A histidine sits among the acidic side chains and small nonpolar residues of a helical patch on the target, a YCII-related domain-containing protein from Alphaproteobacteria. An 83-residue minibinder faces this patch with its second and fourth helices. All structures here are computed, and each effect reported comes from rating a predicted interface, not from a measurement.

Target sequence: MTDTSATTSATKAGLGEREPQYLCVCISNEVKPAPKIARSRDEVHAEHVAFLQDLFDRGILFGSGPKVEASGERHGGAVYIMQGVTLAEAKEIAAKEPNIREGLRDVTVHPWRRMWFGG

Starting binder: SDDEKIERIVRKLFKGLASESNINTAVQVAKIAYKRVLKEMGKKLSEDEIVKAFKEAKKLAGDWESLFVKFYQIVIRRYVLGQ

Each variant carries one mutation and is compared with the reference, meaning the best design so far. At first this is the starting binder.

With Ile32→His in place, the binder is predicted to bind the target much worse. In the reference, Ile32 on helix 2 rests against the target's Ala46 and Glu47, whereas the histidine variant cannot be placed reliably on the target. A polar, flat ring is probably a poor substitute for a branched hydrocarbon over an alanine methyl group. Ile32 stays.

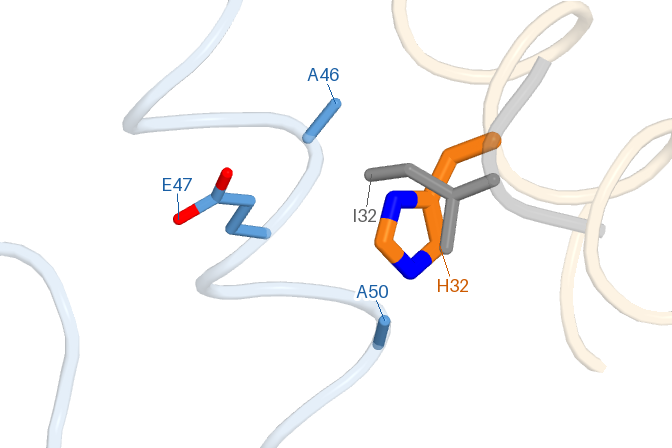
Ile32→His near the target's Ala46, Glu47 and Ala50, with the old side chain in gray, the new one in orange and target residues in blue. Here and below, any dashes link polar atoms that lie close in one sampled model; a bond that most other predictions lack is treated as absent in the text.

With Gln28→Ala, the binder outperforms the reference in the prediction. The glutamine, on helix 2, lies against the target's Glu43, and the alanine keeps that contact with only a methyl group. Since the partner is unchanged, the contacts do not explain the gain. Alanine's strong preference for helices may contribute. This variant becomes the reference, and Ala28 is carried forward.

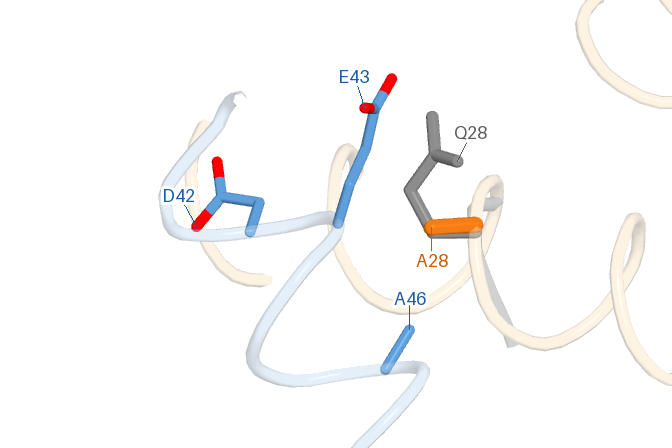
Gln28→Ala, shown with the target's Asp42, Glu43 and Ala46.

The Phe68→Tyr variant, modelled with the target, appears to be a far weaker binder. Phe68 projects from helix 4 onto the target's His45 and Val49. Tyrosine adds only a hydroxyl, yet the complex no longer has a dependable arrangement. The ring may sit where there is neither room nor a hydrogen-bonding partner for an oxygen at its tip. Phe68 is kept.

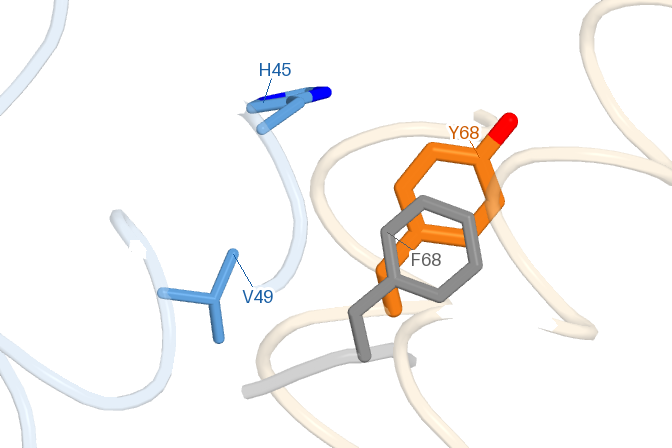
Phe68→Tyr beside the target's His45 and Val49.

On making Phe14→Ala, the expected affinity for the target drops sharply. Phe14 belongs to helix 1 and has no consistent contact with the target, but without it the binder's position becomes uncertain. The interface contacts cannot account for this. A reasonable inference is that the ring helps hold the binder's own helices together, so that removing it unsettles the binding face. The mutation is dropped.

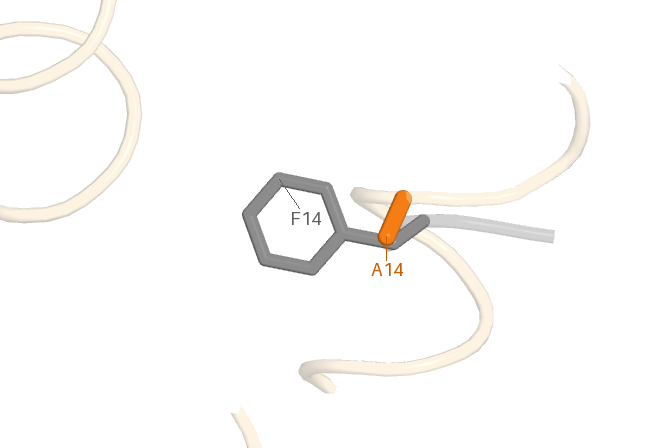
Phe14→Ala, with no target residue near enough to be drawn.

Consider Arg77→Asn. Relative to the reference, the predicted affinity is lowered. Arg77 on helix 4 forms a salt bridge with the target's Asp57, while the shorter, neutral asparagine only grazes the target's Gln53. Elsewhere, the binder's Arg36 loses its salt bridge to Asp54, and its Thr25 loses contact with Ala46. The arginine may therefore help position the wider interface as well as pair with an acid. It is retained.

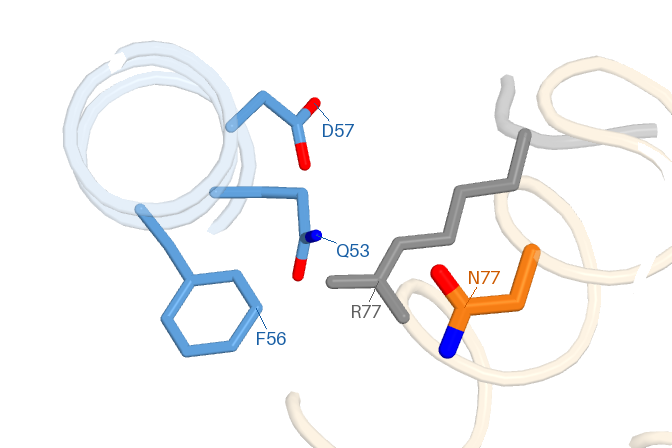
Arg77→Asn, with the target's Gln53, Phe56 and Asp57.

Tyr72→Phe, compared with the reference, is predicted to reduce affinity greatly. Tyr72 on helix 4 lies across the target's Ala50, Gln53 and Asp54 and makes a hydrogen bond to Asp54. Phenylalanine preserves the ring but lacks the hydroxyl, and the variant finds no reliable seat. Because that group is the only difference, the bond to the aspartate is likely to be important. Tyr72 remains.

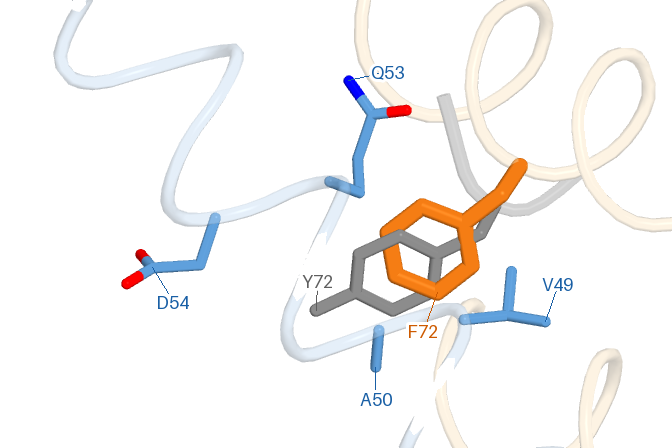
Tyr72→Phe among the target's Val49, Ala50, Gln53 and Asp54.

With Gln73→Asn, the modelled binder plausibly holds the target less well. Both amides touch the target's Gln53 from helix 4, so no lost partner explains the decline. Asparagine is shorter by a methylene and less favorable in a helix, and either difference could matter. The reference keeps Gln73.

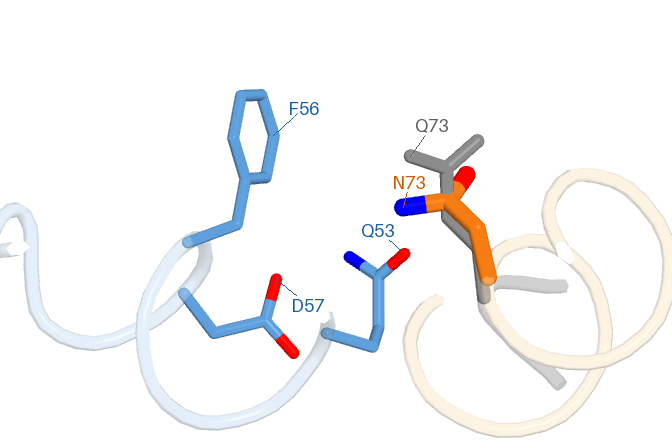
Gln73→Asn near the target's Gln53, Phe56 and Asp57.

With Val29→Gln in place, the binder falls far short of the reference in the prediction. Val29 on helix 2 meets the target's Ala46, and with glutamine there the binder cannot be docked with any certainty. An amide gives up favorable contacts with water when it is buried, and an alanine side chain offers no hydrogen bond in return. That is the likely cost here, and the mutation is set aside.

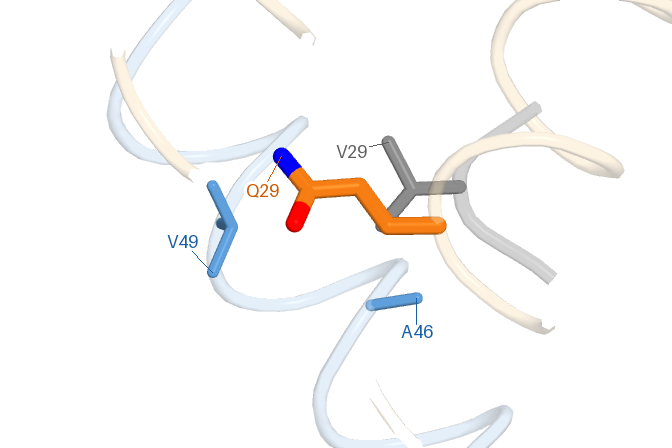
Val29→Gln facing the target's Ala46 and Val49.

Modelled in the complex, the Phe68→Gln variant seems a weaker binder. The glutamine makes a hydrogen bond to the target's His45, replacing the ring's contact with His45 and Val49.

The rest of the interface shifts too. The binder's Ala28 now touches Asp42, its Tyr72 reaches Val49, and its Glu65 forms a salt bridge with the target's Arg74. Meanwhile the binder's Ser21 and Asn24 lose their hydrogen bonds to Asp42, and Asn24 no longer lies against it. The new contacts apparently do not make up for the lost ones, so Phe68 stays.

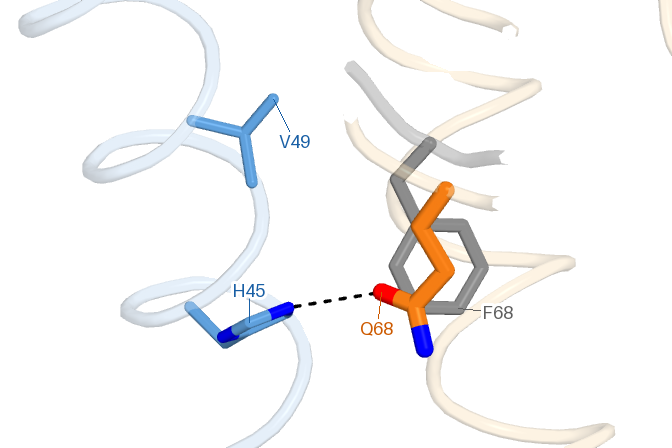
Phe68→Gln, shown with the target's His45 and Val49.

With the change Val29→Leu, affinity for the target is expected to rise substantially. Valine touches only the target's Ala46, whereas the longer leucine reaches Val49 as well. The binder's Thr25 gives up its hydrogen bond to Asp42, a loss the design seems able to afford. Glutamine has similar length and fared very poorly at this position, so the gain probably depends on the added reach being nonpolar. This variant, carrying Ala28 and Leu29, becomes the reference.

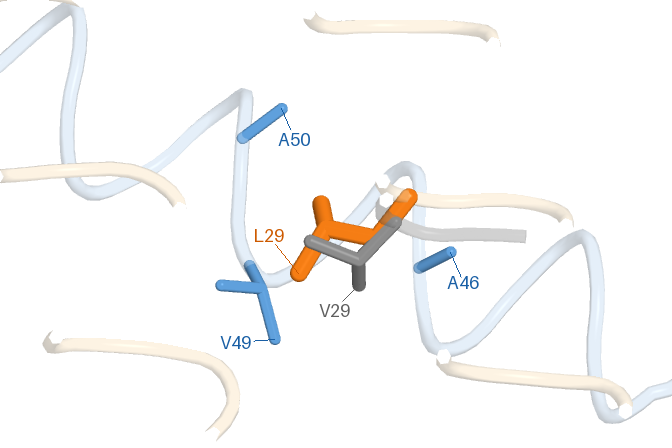
Val29→Leu beside the target's Ala46, Val49 and Ala50.

Consider next Val69→Ser, which lowers the computed affinity relative to the reference. Position 69 on helix 4 only brushes the target's Val49 and Gln53, whichever residue occupies it, so the contacts leave the result unexplained. Valine may provide nonpolar support for neighboring binder side chains that the small, polar serine cannot. Val69 is kept.

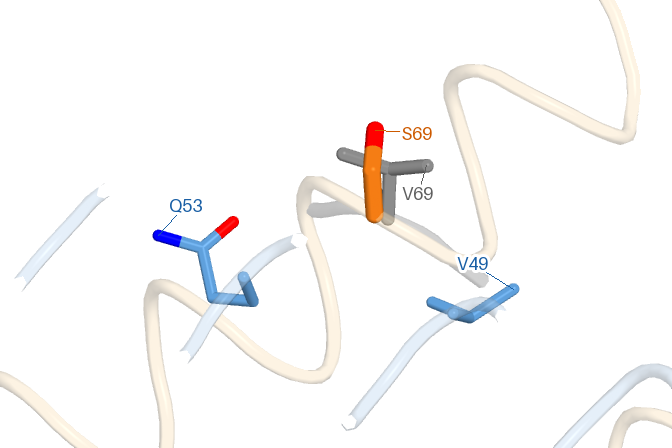
Val69→Ser near the target's Val49 and Gln53.

Compared with the reference, Tyr72→Arg is predicted to weaken binding severely. The tyrosine here lies against the target's Ala50 and Gln53 and donates a hydrogen bond to Asp54. Arginine could in principle pair with that aspartate, but no trustworthy binding geometry emerges. Together with the phenylalanine result, this suggests that the position needs a ring and a precisely placed donor together. The tyrosine is retained.

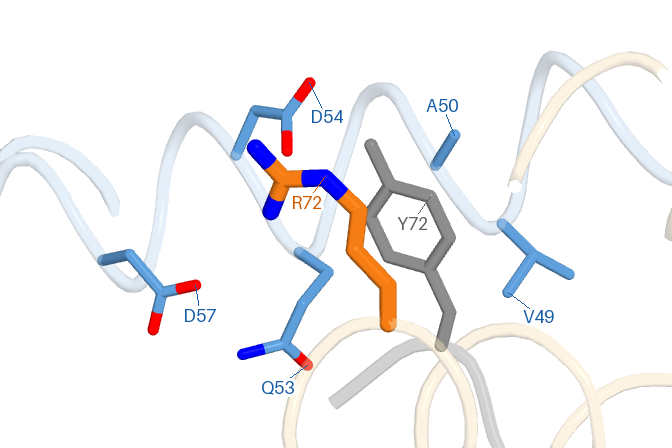
Tyr72→Arg, laid onto the earlier design's pose, with the target's Val49, Ala50, Gln53, Asp54 and Asp57.

With Ala28→Leu in place, the binder is predicted to hold the target much less well. Alanine touches the target's Glu43, and leucine touches both Glu43 and Asp42, so a wider contact is not necessarily a better one. The branched hydrocarbon may screen these carboxylates from water while offering them no polar partner. Ala28 stays.

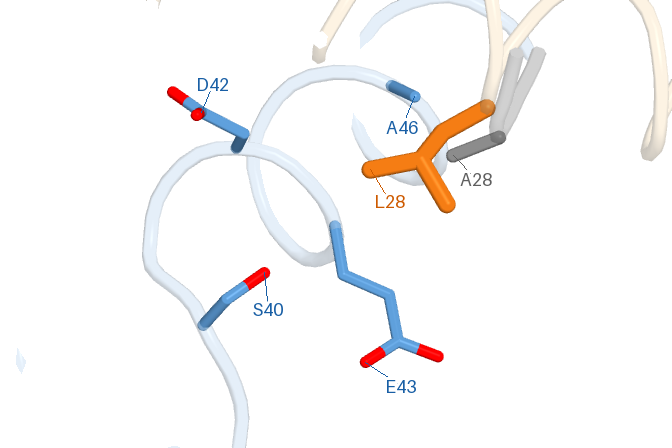
Ala28→Leu among the target's Ser40, Asp42, Glu43 and Ala46.

Carrying Ile76→Tyr, the binder greatly underperforms the reference in the prediction. Ile76 on helix 4 makes only glancing contact with the target's Asp57, yet the tyrosine variant has no well-defined place on the target. So light a contact does not explain so large an effect. The bulky ring may crowd the interface or disturb the binder's own packing. The mutation is not kept.

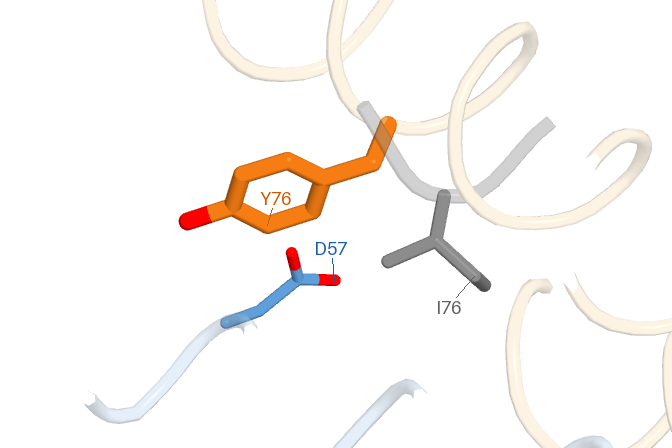
Ile76→Tyr, laid onto the earlier design's pose, beside the target's Asp57.

The Ala28→Tyr variant, modelled with the target, seems about as good a binder as the reference. Tyrosine extends the contact from the target's Glu43 to Ser40 and Asp42, with no clear benefit. This argues against size alone as the cause of leucine's decline. A flat ring with a polar tip may suit this acidic edge better than a branched hydrocarbon does. Polarity is not the whole story either, since glutamine trailed alanine. The reference keeps Ala28.

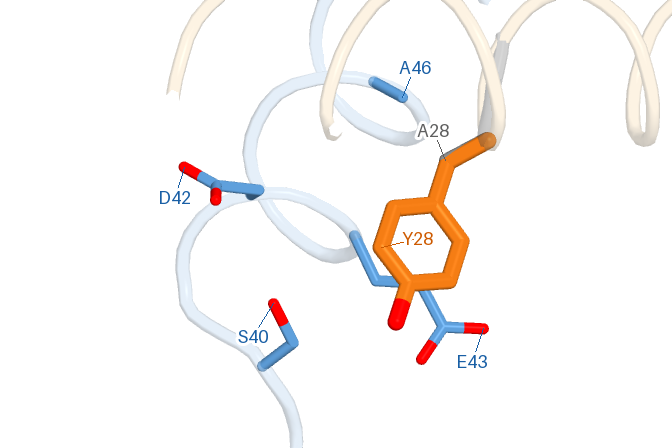
Ala28→Tyr with the target's Ser40, Asp42, Glu43 and Ala46.

Under Glu65→Lys, the computed affinity for the target decreases steeply. Glu65 on helix 4 rests against the target's His45 and makes a hydrogen bond to it. Lysine loses that interaction and instead lies against the target's Arg74, bringing like charges close together. The missing bond and the repulsion probably both contribute, though this variant cannot separate them. Glu65 remains.

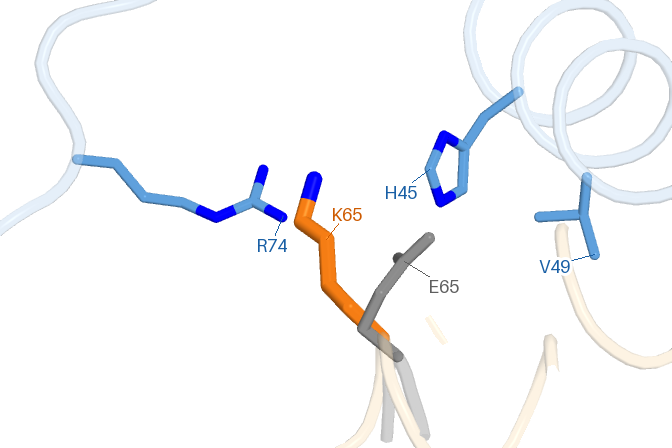
Glu65→Lys near the target's His45, Val49 and Arg74.

Consider Phe68→Glu. Against the reference, the modelled affinity is reduced. Where the phenyl ring covers the target's His45 and Val49, glutamate makes no lasting contact, and the binder's nearby Glu65 loses its hydrogen bond to His45. Tyrosine, glutamine and glutamate all add polarity at this position and all fare worse, which points to a preference for a wholly nonpolar side chain. Phe68 is retained.

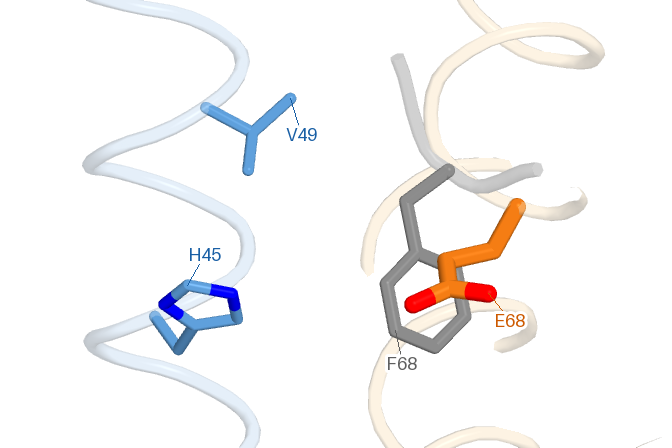
Phe68→Glu facing the target's His45 and Val49.

Arg36→Lys, compared with the reference, is predicted to leave affinity roughly unchanged. Arg36 on helix 2 forms a salt bridge with the target's Asp54. Lysine preserves the bridge and also lies against that aspartate. A positive charge on a long side chain appears to be enough here, whichever group carries it. With no clear gain, the reference keeps arginine.

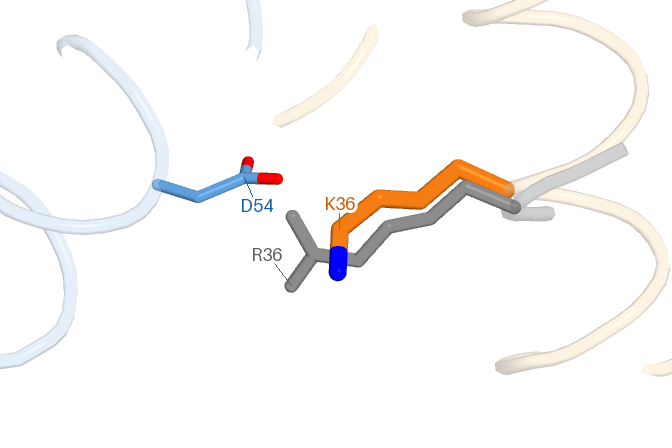
Arg36→Lys beside the target's Asp54.

With Tyr72→Met in place, the binder is expected to bind the target far worse. Tyrosine covers the target's Ala50 and Gln53 while bonding to Asp54, and the methionine variant cannot be positioned with confidence. Methionine offers a flexible nonpolar chain with neither ring nor hydrogen-bond donor. Like phenylalanine and arginine, it seems to supply only part of what tyrosine does, and it is not carried forward.

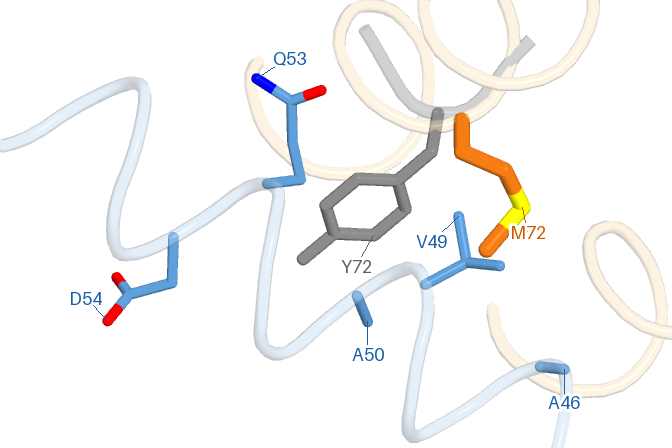
Tyr72→Met among the target's Ala46, Val49, Ala50, Gln53 and Asp54.

The best design overall is the starting binder with Gln28→Ala and Val29→Leu. It is predicted to bind far better than the start, and its interface is modelled with confidence.

Final binder: SDDEKIERIVRKLFKGLASESNINTAVALAKIAYKRVLKEMGKKLSEDEIVKAFKEAKKLAGDWESLFVKFYQIVIRRYVLGQ

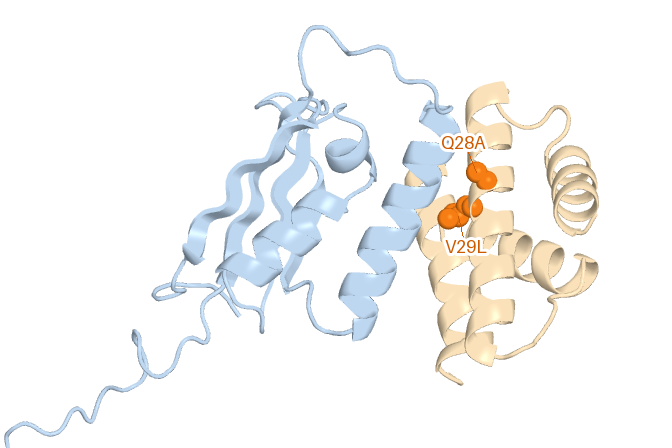
The final complex, with the target in pale blue, the binder in pale orange and the side chains changed from the start, Ala28 and Leu29, as orange spheres.

Against this target, the predictions favor a nonpolar center ringed by well-matched polar groups. At the center, the binder's Leu29 covers the target's Ala46 and Val49, Ile32 meets Ala46 and Glu47, and Phe68 lies over His45 and Val49. Every more polar replacement tried at these positions is disfavored, while a little extra hydrocarbon reach at 29 brings the largest gain. Position 72 favors tyrosine, with its ring over Ala50 and Gln53 and its hydroxyl bonded to Asp54.

Around the rim, the predictions favor arginine or lysine at binder position 36 for the target's Asp54, arginine at 77 for Asp57, and glutamine over asparagine at 73 for Gln53. Glutamate suits position 65, where it bonds to His45 and a positive charge would approach the target's Arg74. The binder's Ser21 and Asn24 bond to Asp42, Thr25 touches His45 and Ala46, and Leu81 touches Asp57, though none of these binder positions is tested by mutation. At 28, beside the target's Glu43, alanine is sufficient, tyrosine is tolerated and leucine is best avoided.

The predictions also favor keeping the binder's Phe14, Val69 and Ile76. They touch the target lightly or not at all, yet the replacement tried at each is predicted to weaken binding.